# Redesigning a Minibinder Against a Roadblock/LAMTOR2 Domain Protein

## The target and its site

The target was a Roadblock/LAMTOR2 domain-containing protein from the marine flagellate *Cafeteria roenbergensis*; the sequence used may be a single domain of it. All structures and binding outcomes described here were computed, and none was measured.

Target sequence: MSAIEETLQRIQDSTDAFCIMDKDGNVLRHKNLTEAQALTVASAFFSVTHRAMHAVRDMDPEDSLSFVRIRMKTMEVIAAPGPNFLVLALQSWTPHSWAAMK

The site combined a helical face, running from Gln37 to Met59, with a strand from Ser66 to Met72. Apolar target residues such as Val41, Phe45, Val48 and Ala55 lay among charged ones: Arg51, Arg69 and Arg71 were basic, while Asp58, Asp60 and Asp63 were acidic.

The starting binder was a minibinder of 89 residues.

Starting design: MSKAEKILYIGGFIIYVVWKKPELEIKGPKPGEEPLSEEEMIDNVEKEEKGKIKFSKKDREILKKLIKEIIKAMIKLIEEFILKELEKQ

In silico complex, binder last:
Amino acid sequence: MSAIEETLQRIQDSTDAFCIMDKDGNVLRHKNLTEAQALTVASAFFSVTHRAMHAVRDMDPEDSLSFVRIRMKTMEVIAAPGPNFLVLALQSWTPHSWAAMK
Amino acid sequence: MSKAEKILYIGGFIIYVVWKKPELEIKGPKPGEEPLSEEEMIDNVEKEEKGKIKFSKKDREILKKLIKEIIKAMIKLIEEFILKELEKQ
Repeated sequence: MSAIEETLQRIQDSTDAFCIMDKDGNVLRHKNLTEAQALTVASAFFSVTHRAMHAVRDMDPEDSLSFVRIRMKTMEVIAAPGPNFLVLALQSWTPHSWAAMK
Repeated sequence: MSKAEKILYIGGFIIYVVWKKPELEIKGPKPGEEPLSEEEMIDNVEKEEKGKIKFSKKDREILKKLIKEIIKAMIKLIEEFILKELEKQ
């Protein structure tokens, strides 16, 4: 198993849902998301991830983005660039958490 | 303010931009408080880092655009996964 496959496996084992996209933003794989949901999260976080990559490069050209973590009340999103793909991981995402906010 | 924006700010959020070194922790307003501008969020990062991180004017503009995109994405998630489900009921 290559280092890339090992990384993907760890993400798949540790998250509630994920979406993997290519460098152009096309969804390659998703889990625990409908296809429509995967397209929605991919389009929203493709731009975020690339803008974050550019921000890190502009602030420190000798470094690169590892990931962006976004923590909200009921869910957490991790967006990580790979060499040929982008990974979006969603954790603790459940509709029950939002219902409790009533 | 839209329903999705209200839900976001009632719950609060934290944005982490992580590279090898250093890591940025960008906090939104405390839950239930009035929204902070992107500039105010960046000011707060500088305060909490106690001089370890100081953003140039150029870097602040870059971060403001990033924070705006992230907030927009969070709003989209709430619209798609929370409000869309509630409106079916």

Its first strand paired with the target strand through backbone hydrogen bonds from Ile14, Tyr16 and Val18. Its third helix lay against the target's helical face, with Leu66, Ile70, Ala73 and Leu77 among the contacting residues. In each round, substitutions were made on the best design so far, called the incumbent.

## Round 1: Leu77 to Tyr

Leu77, on the binder's third helix, packed against the target's Phe45. The substitution exchanged an aliphatic side chain for a larger aromatic one carrying a hydroxyl. Under the Leu77 to Tyr variant, interaction with the target was predicted to be unaffected, and the incumbent stayed. Tyr77 reached Val41, Met72 and Met75 of the target as well as Phe45. The added contacts did not explain the lack of gain.

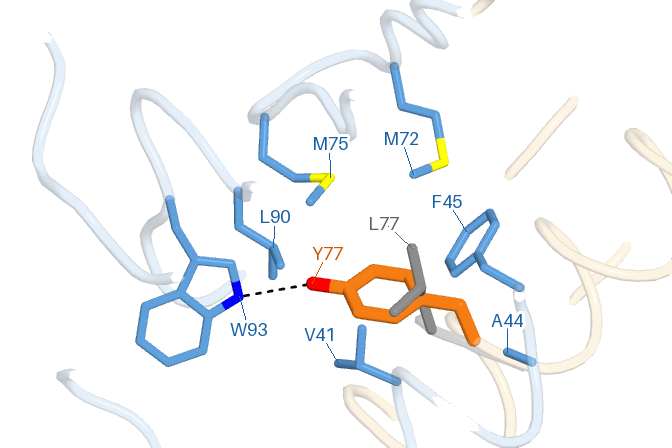
Binder Leu77 (gray) and its replacement Tyr (orange), with target residues including Val41, Phe45, Met72 and Met75 in blue. These views use one predicted model apiece and draw its polar contacts as dashes; the text goes by what most predictions agree on, which may be fewer bonds.

## Round 2: Ile15 to Asn

Ile15 sat in the binder's first strand, in only marginal contact with the target's Val68 and Arg69. The substitution put a polar amide in place of an apolar side chain. The Ile15 to Asn variant was built from the incumbent and was predicted to be by far the weaker binder, so it was dropped. Its modelled pose was too uncertain to yield contacts. Asparagine's polarity probably suited this strand position poorly.

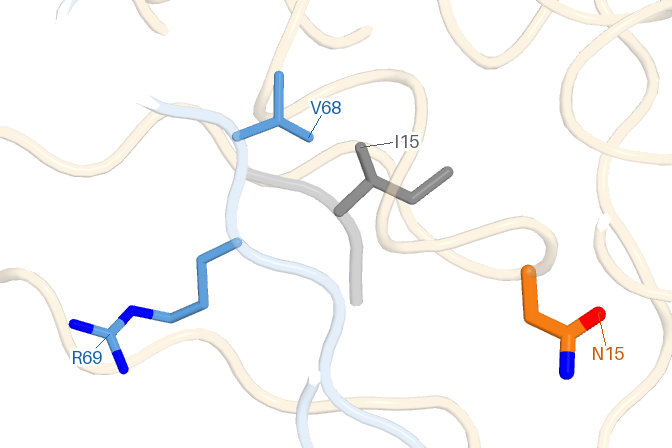
Binder Ile15 to Asn, with the variant laid onto the earlier design's pose, near target Val68 and Arg69.

## Round 3: Ile14 to Val, Lys65 to His, Leu77 to Tyr

Three substitutions were combined. Ile14 bonded through its backbone to the backbone of the target's Arg71, Lys65 lay against the target's Arg51, and Leu77 again met Phe45. Basically, the set was predicted to push binding nowhere, and the incumbent was kept. Val14 retained the backbone bond, His65 lost steady contact with the target, and Tyr77 made the same wider contacts as before. Valine is also aliphatic, which may be why position 14 tolerated it.

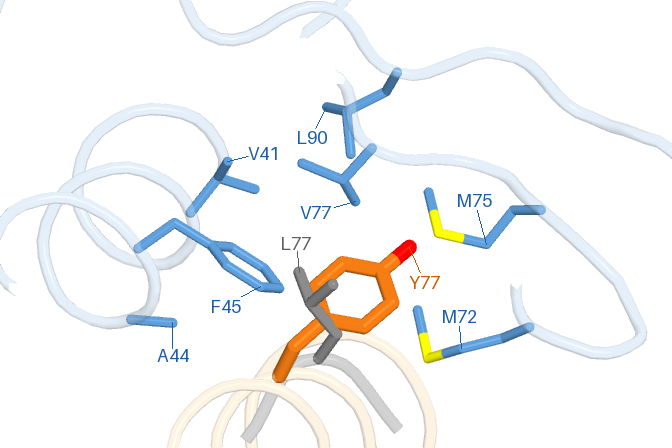
Binder Leu77 to Tyr in the triple variant, with target residues including Val41, Phe45, Met72 and Met75.

## Round 4: Gly11 to Asn, Val18 to Glu, Met74 to Ile

Gly11, at the end of the first helix, lay close to the target's Lys73. Val18, in the first strand, shared backbone bonds with Ser66 and Phe67 and packed on Phe67. Met74, on the third helix, touched the target's Ile70 and Met72. Under this triple variant, interaction with the target was predicted to be disfavoured, and the incumbent remained. Asn11 packed on Lys73, Glu18 kept its backbone bonds, and Ile74 kept both neighbours. The contacts therefore did not explain the loss, although a charged glutamate beside Phe67 is one plausible contributor.

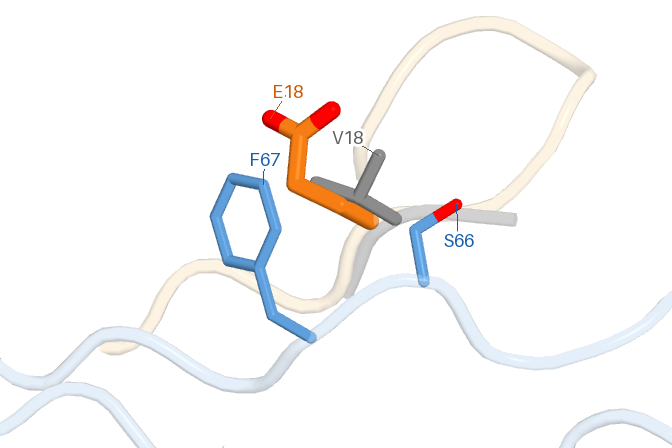
Binder Val18 to Glu beside target Ser66 and Phe67.

## Round 5: Gly11 to Ala, Phe13 to Tyr, Val17 to Met

All three positions lay in or near the binder's first strand. Gly11 was near the target's Lys73, Phe13 packed on Met72, and Val17 just reached Val56, Leu65 and Phe67. The triple variant was built from the incumbent and was predicted to be much the weaker binder, so it was not carried forward. No reliable pose emerged, leaving no new contacts to read. Nothing separated the three substitutions, and the cause stayed open.

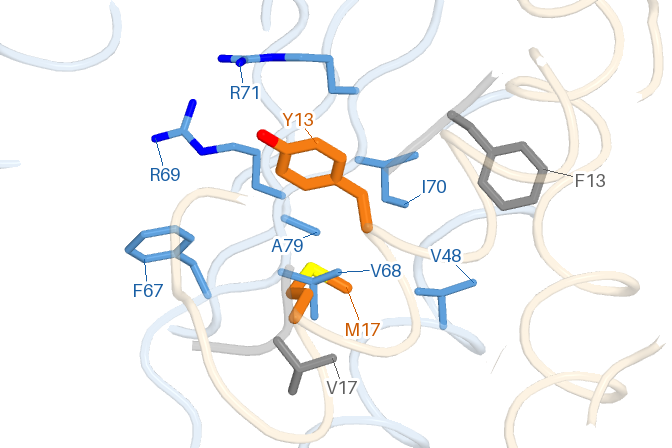
Binder Phe13 to Tyr and Val17 to Met, with the variant laid onto the earlier design's pose, near target residues including Phe67, Val68 and Arg71.

## Round 6: Leu8 to Val, Leu63 to Tyr, Leu66 to Lys

Leu8, on the first helix, packed on the target's Met72. On the third helix, Leu63 met Met59, and Leu66 lay against Arg51 and Ala52. Basically, the combination was predicted to push binding sharply downward, and the incumbent held. The interface could not be modelled with confidence. A positive lysine near the target's Arg51 would be expected to be unfavourable, but its share of the loss could not be isolated.

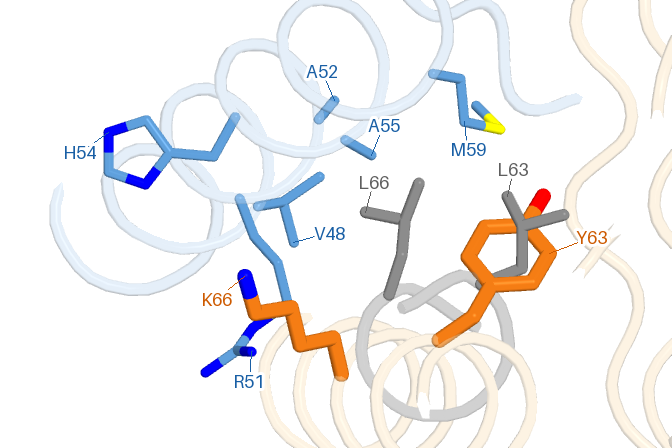
Binder Leu63 to Tyr and Leu66 to Lys, with the variant laid onto the earlier design's pose, near target residues including Arg51, Ala52 and Met59.

## Round 7: Leu8 to Val, Asp59 to Glu, Glu80 to Ser

Leu8 again packed on the target's Met72. On the third helix, Asp59 touched Met59, and Glu80 lay near Thr40. Under this variant, interaction with the target was predicted to be disfavoured, and the incumbent was retained. Val8 had no steady contact with the target, Glu59 still touched Met59, and Ser80 bonded through its backbone to Gln37. Elsewhere, the binder's Phe81 lost Val41. Valine's smaller size may have cost the contact at position 8, though the three effects were not separated.

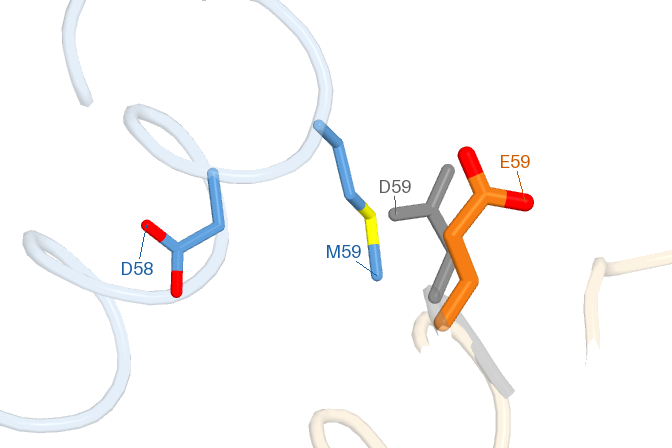
Binder Asp59 to Glu near target Asp58 and Met59.

## Round 8: Leu77 to Met, Glu80 to Gln

Both positions were on the third helix, Leu77 against the target's Phe45 and Glu80 against Thr40. The double variant was built from the incumbent and was predicted to be neither stronger nor weaker, so the incumbent stayed. Met77 spread over Val41, Phe45, Met75 and Leu90, while Gln80 hydrogen-bonded to Thr40 and also touched Gln37. Methionine is apolar like leucine, which may explain why the exchange was tolerated.

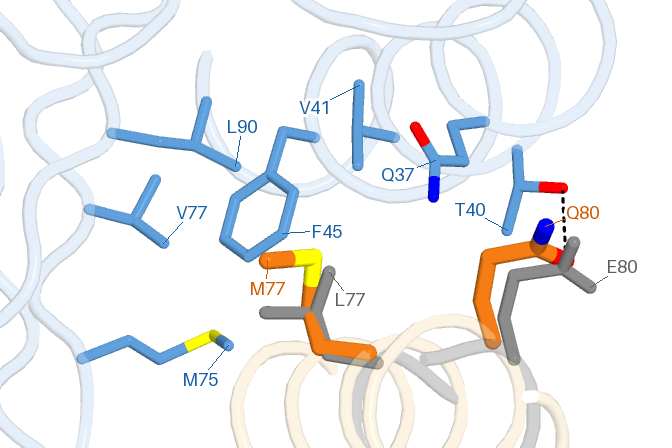
Binder Leu77 to Met and Glu80 to Gln, with target residues including Gln37, Thr40, Val41 and Phe45.

## Round 9: Tyr16 to Glu, Trp19 to Tyr, Asp59 to Phe

Tyr16 paired with the target's Arg69 through the backbone and also packed on it. Trp19, at the end of the same strand, covered Val56, Met59 and Asp63, and Asp59 touched Met59. Basically, these substitutions were predicted to push binding nowhere, and the incumbent stood. Glu16 kept the backbone bond and added a salt bridge to Arg69, as opposite charges allow. Tyr19 kept all three neighbours, and Phe59 gained Ala55 and Asp58. Against that, Leu63 lost Met59 and Glu69 lost its hydrogen bond to Ser47, which may have offset the gains.

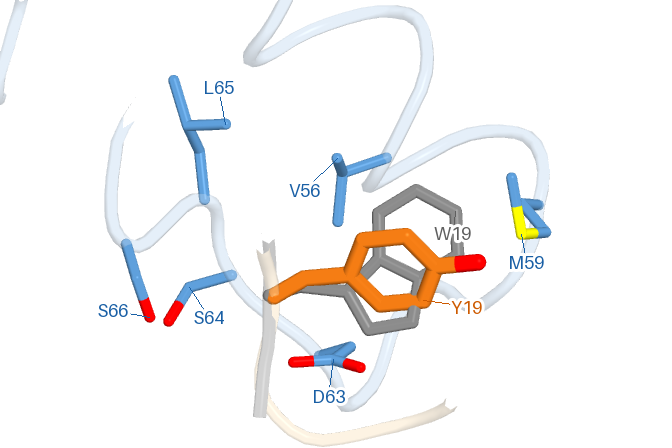
Binder Trp19 to Tyr, with target residues including Val56, Met59 and Asp63.

## Round 10: Ile70 to Ser

Ile70, midway along the third helix, packed on the target's Val48 and Ile70. Serine is much smaller, and polar. Under the Ile70 to Ser variant, interaction with the target was predicted to be favoured, and this design became the incumbent. Ser70 only grazed Val48 and Ile70. Elsewhere, the binder's Ile15 now packed on the target's Ile70 and Lys58 on Asp58, while Leu63 lost Met59 and Lys65 came near the like-charged Arg51. The smaller side chain may have relieved crowding, though the contacts alone did not prove it.

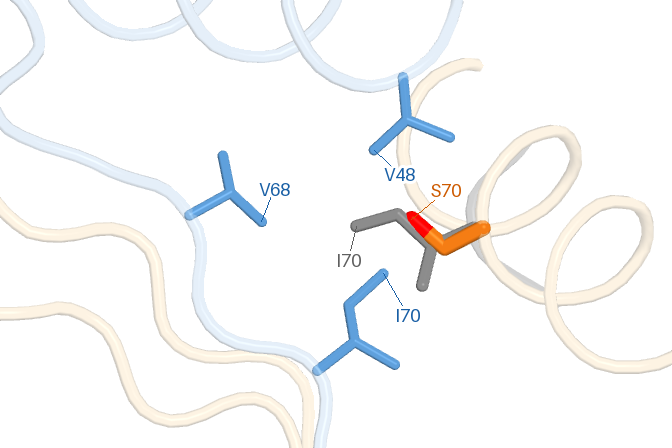
Binder Ile70 to Ser near target Val48, Val68 and Ile70.

## Round 11: Lys20 to Asp

Lys20, in the loop after the first strand, packed on the target's Asp63 and bonded to it through its own backbone. The substitution reversed the side chain's charge. The Lys20 to Asp variant was built from the new incumbent and was predicted to be by far the weaker binder, so it was rejected. Its pose could not be trusted enough to list contacts. Repulsion between two aspartates is the likely reason.

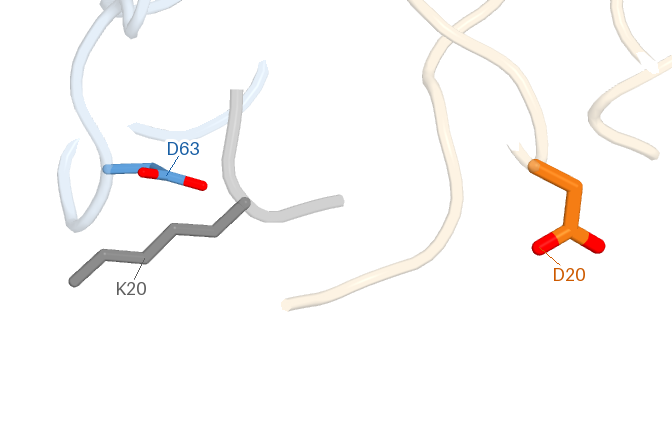
Binder Lys20 to Asp, with the variant laid onto the earlier design's pose, near target Asp63.

## Round 12: Trp19 to Thr, Lys27 to Pro, Ile82 to Val

Trp19 packed on the target's Val56, Met59 and Asp63. Lys27, in the second strand, had no steady contact with the target, and Ile82, late in the third helix, was only close to Thr74. Basically, the set was predicted to push binding upward, and it became the incumbent. Thr19 kept Val56 and Asp63 and gained a hydrogen bond to Asp63. Lys20 formed a backbone pairing with Ser64, and Leu63 regained Met59. Threonine's small, polar side chain may suit the acidic Asp63, but the credit could not be divided among the three.

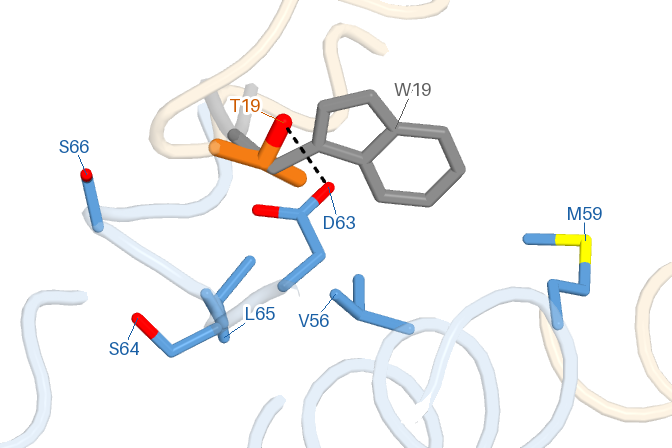
Binder Trp19 to Thr, with target residues including Val56, Met59 and Asp63.

## Round 13: Gly12 to Trp, Phe55 to Val, Ser70 to Met

Gly12, in the loop before the first strand, lay close to the target's Arg71, Met72 and Lys73. Phe55, in the loop before the third helix, packed on Met59, and Ser70 skirted Val48 and Ile70. Under this variant, interaction with the target was predicted to be strongly disfavoured, and the incumbent was kept. The modelled complex was too doubtful to supply contacts. Tryptophan is far bulkier than glycine and may have been hard to fit, but the substitutions were not separated.

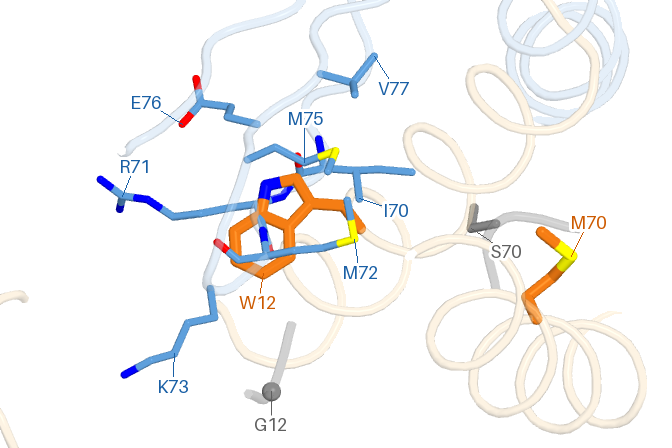
Binder Gly12 to Trp and Ser70 to Met, with the variant laid onto the earlier design's pose, near target residues including Ile70, Arg71 and Met72.

## Round 14: Leu66 to Gln

Leu66, on the third helix, packed on the target's Arg51 and Ala52. Glutamine is similar in length but polar. The Leu66 to Gln variant was built from the incumbent and was predicted to be far the weaker binder, so it went no further. No dependable pose was obtained. Loss of an apolar side chain from the middle of the helical contact is the likely cause.

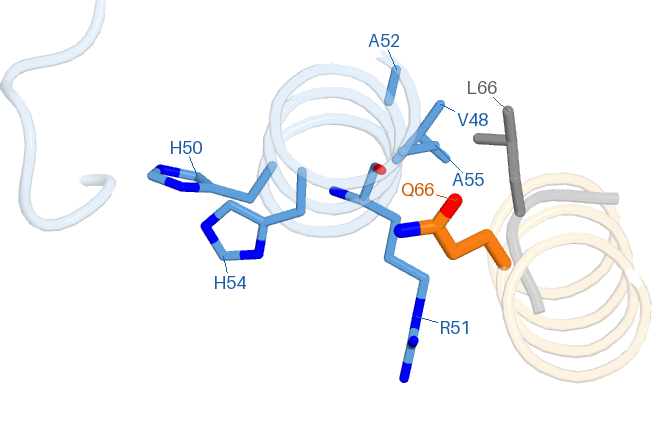
Binder Leu66 to Gln, with the variant laid onto the earlier design's pose, near target residues including Val48, Arg51 and Ala52.

## Round 15: Ser70 to Gln

Ser70 lay at the edge of contact with the target's Val48 and Ile70. Glutamine kept the polarity but added considerable length. Basically, Ser70 to Gln was predicted to push binding steeply downward, and the incumbent stayed in place. The position of the binder could not be modelled reliably. Since both residues are polar, the larger size of glutamine is the likelier problem.

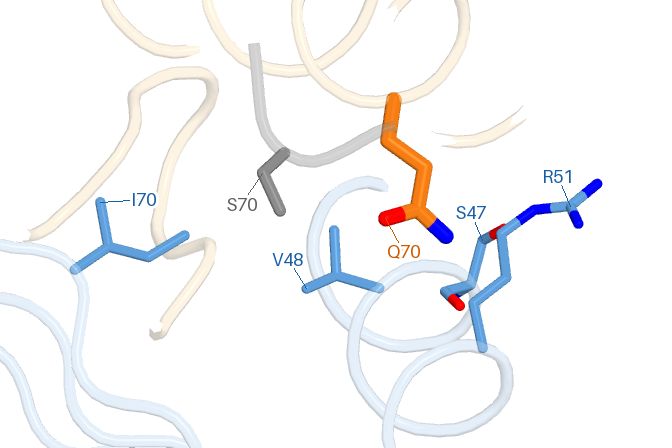
Binder Ser70 to Gln, with the variant laid onto the earlier design's pose, near target Ser47, Val48, Arg51 and Ile70.

## Round 16: Ile14 to Tyr, Val18 to Glu

Both residues belonged to the first strand. Ile14 paired with the backbone of the target's Arg71, and Val18 paired with Ser66 and Phe67 while packing on Phe67. Under the double variant, interaction with the target was predicted to be strongly disfavoured, and the incumbent was retained. Neither new residue had a trustworthy set of contacts. A charged glutamate beside Phe67 may again have contributed, but the share of the bulky Tyr14 was unknown.

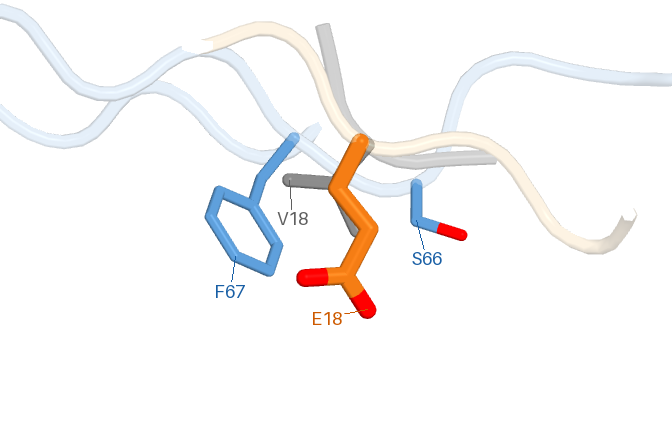
Binder Val18 to Glu in the double variant, near target Ser66 and Phe67.

## Round 17: Pro22 to Arg, Asp59 to Gln

Pro22, in the loop after the first strand, had no steady contact with the target. Asp59, near the start of the third helix, touched Met59. The double variant was built from the incumbent and was predicted to be the stronger binder, so it took over as the incumbent. Arg22 came close to Asp63, and Gln59 still packed on Met59. Nearby, the binder's Lys58 formed a salt bridge with the target's Asp58, and Lys21 gained a backbone bond to Asp63. Both substitutions made the binder more positive near acidic target residues, which may have helped; their shares were not resolved.

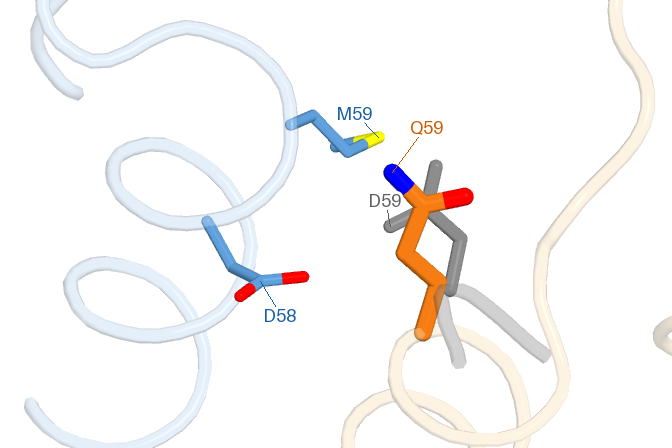
Binder Asp59 to Gln near target Asp58 and Met59.

## Round 18: Gly12 to Val, Phe55 to Ser, Leu66 to Met

Gly12 lay near the target's Arg71, Met72 and Lys73, Phe55 packed on Met59, and Leu66 now touched Val48, Arg51 and Ala52. Basically, the set was predicted to push binding far downward, and the incumbent survived. Val12 kept its slight contacts, Ser55 lost steady contact with the target, and Met66 lost Val48. Lys58 also no longer packed on Asp58. Serine is too small and polar to replace phenylalanine's apolar surface, a probable but unisolated part of the loss.

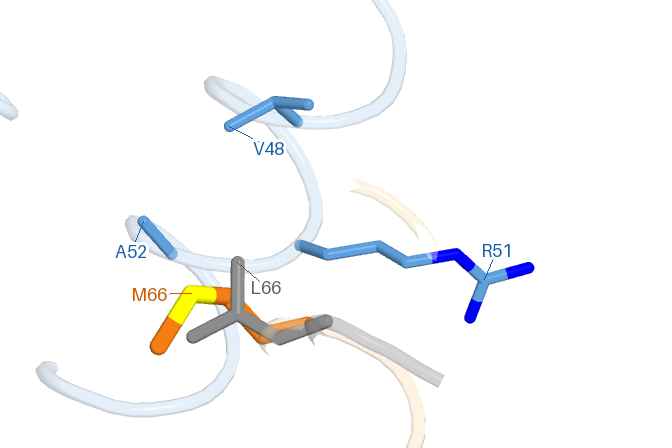
Binder Leu66 to Met near target Val48, Arg51 and Ala52.

## Round 19: Tyr16 to Phe

Tyr16, in the first strand, paired with the backbone of the target's Arg69 and packed on its side chain. The substitution removed only the hydroxyl. Under the Tyr16 to Phe variant, interaction with the target was predicted to be unaffected, and the incumbent stayed. Phe16 kept the backbone pairing and touched Arg71 as well as Arg69. The hydroxyl probably contributed little, since the retained contacts did not depend on it.

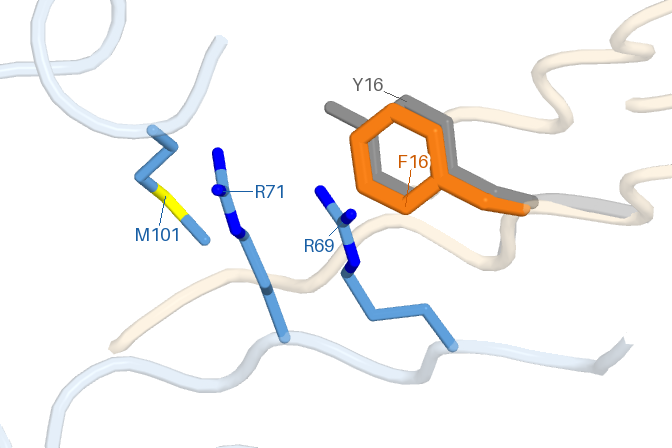
Binder Tyr16 to Phe, with target Arg69, Arg71 and Met101.

## The final design

The best design overall was the one from round 17. It carried Trp19 to Thr, Pro22 to Arg, Lys27 to Pro, Asp59 to Gln, Ile70 to Ser and Ile82 to Val, and was predicted to bind far better than the starting design.

Final design: MSKAEKILYIGGFIIYVVTKKRELEIPGPKPGEEPLSEEEMIDNVEKEEKGKIKFSKKQREILKKLIKESIKAMIKLIEEFVLKELEKQ

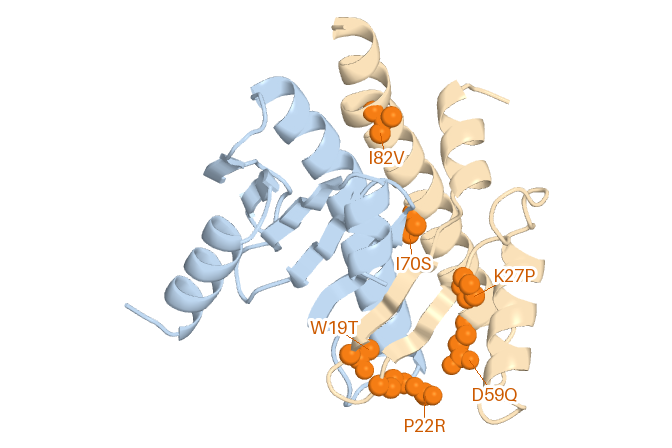
The whole final complex, with the target in pale blue, the binder in pale orange, and the side chains that differ from the start as orange spheres.

## What this target wants from a binder

The predictions favoured a binder strand paired with the target's Ser66 to Arg71 strand. Ile14, Tyr16 and Val18 carried that pairing through their backbones. Position 16 tolerated phenylalanine alone and glutamate within a set, so its side chain seemed flexible. Position 15 should stay apolar, since asparagine alone was heavily penalised. Glutamate at 18 appeared only in losing combinations and is best avoided, with some doubt.

On the third helix, Leu66 was the clearest apolar anchor, against the target's Val48, Arg51 and Ala52. Glutamine alone failed there, and the sets containing lysine or methionine failed too. Position 70 favoured a small side chain: serine improved on isoleucine, and glutamine undid the gain. Position 77 accepted leucine or tyrosine equally, and methionine within a neutral pair.

Around the target's Asp58, Asp60 and Asp63, the predictions favoured positive or neutral polar residues. Lys20 should not become acidic, and Lys21 and Lys58 formed salt bridges with Asp60 and Asp58 in the final model. Threonine at 19 and glutamine at 59 belonged to winning combinations, so their individual value remains likely rather than shown. Keeping Phe55, Gly12 and Leu8 is the cautious choice, because every set that altered them lost, though none was tested alone.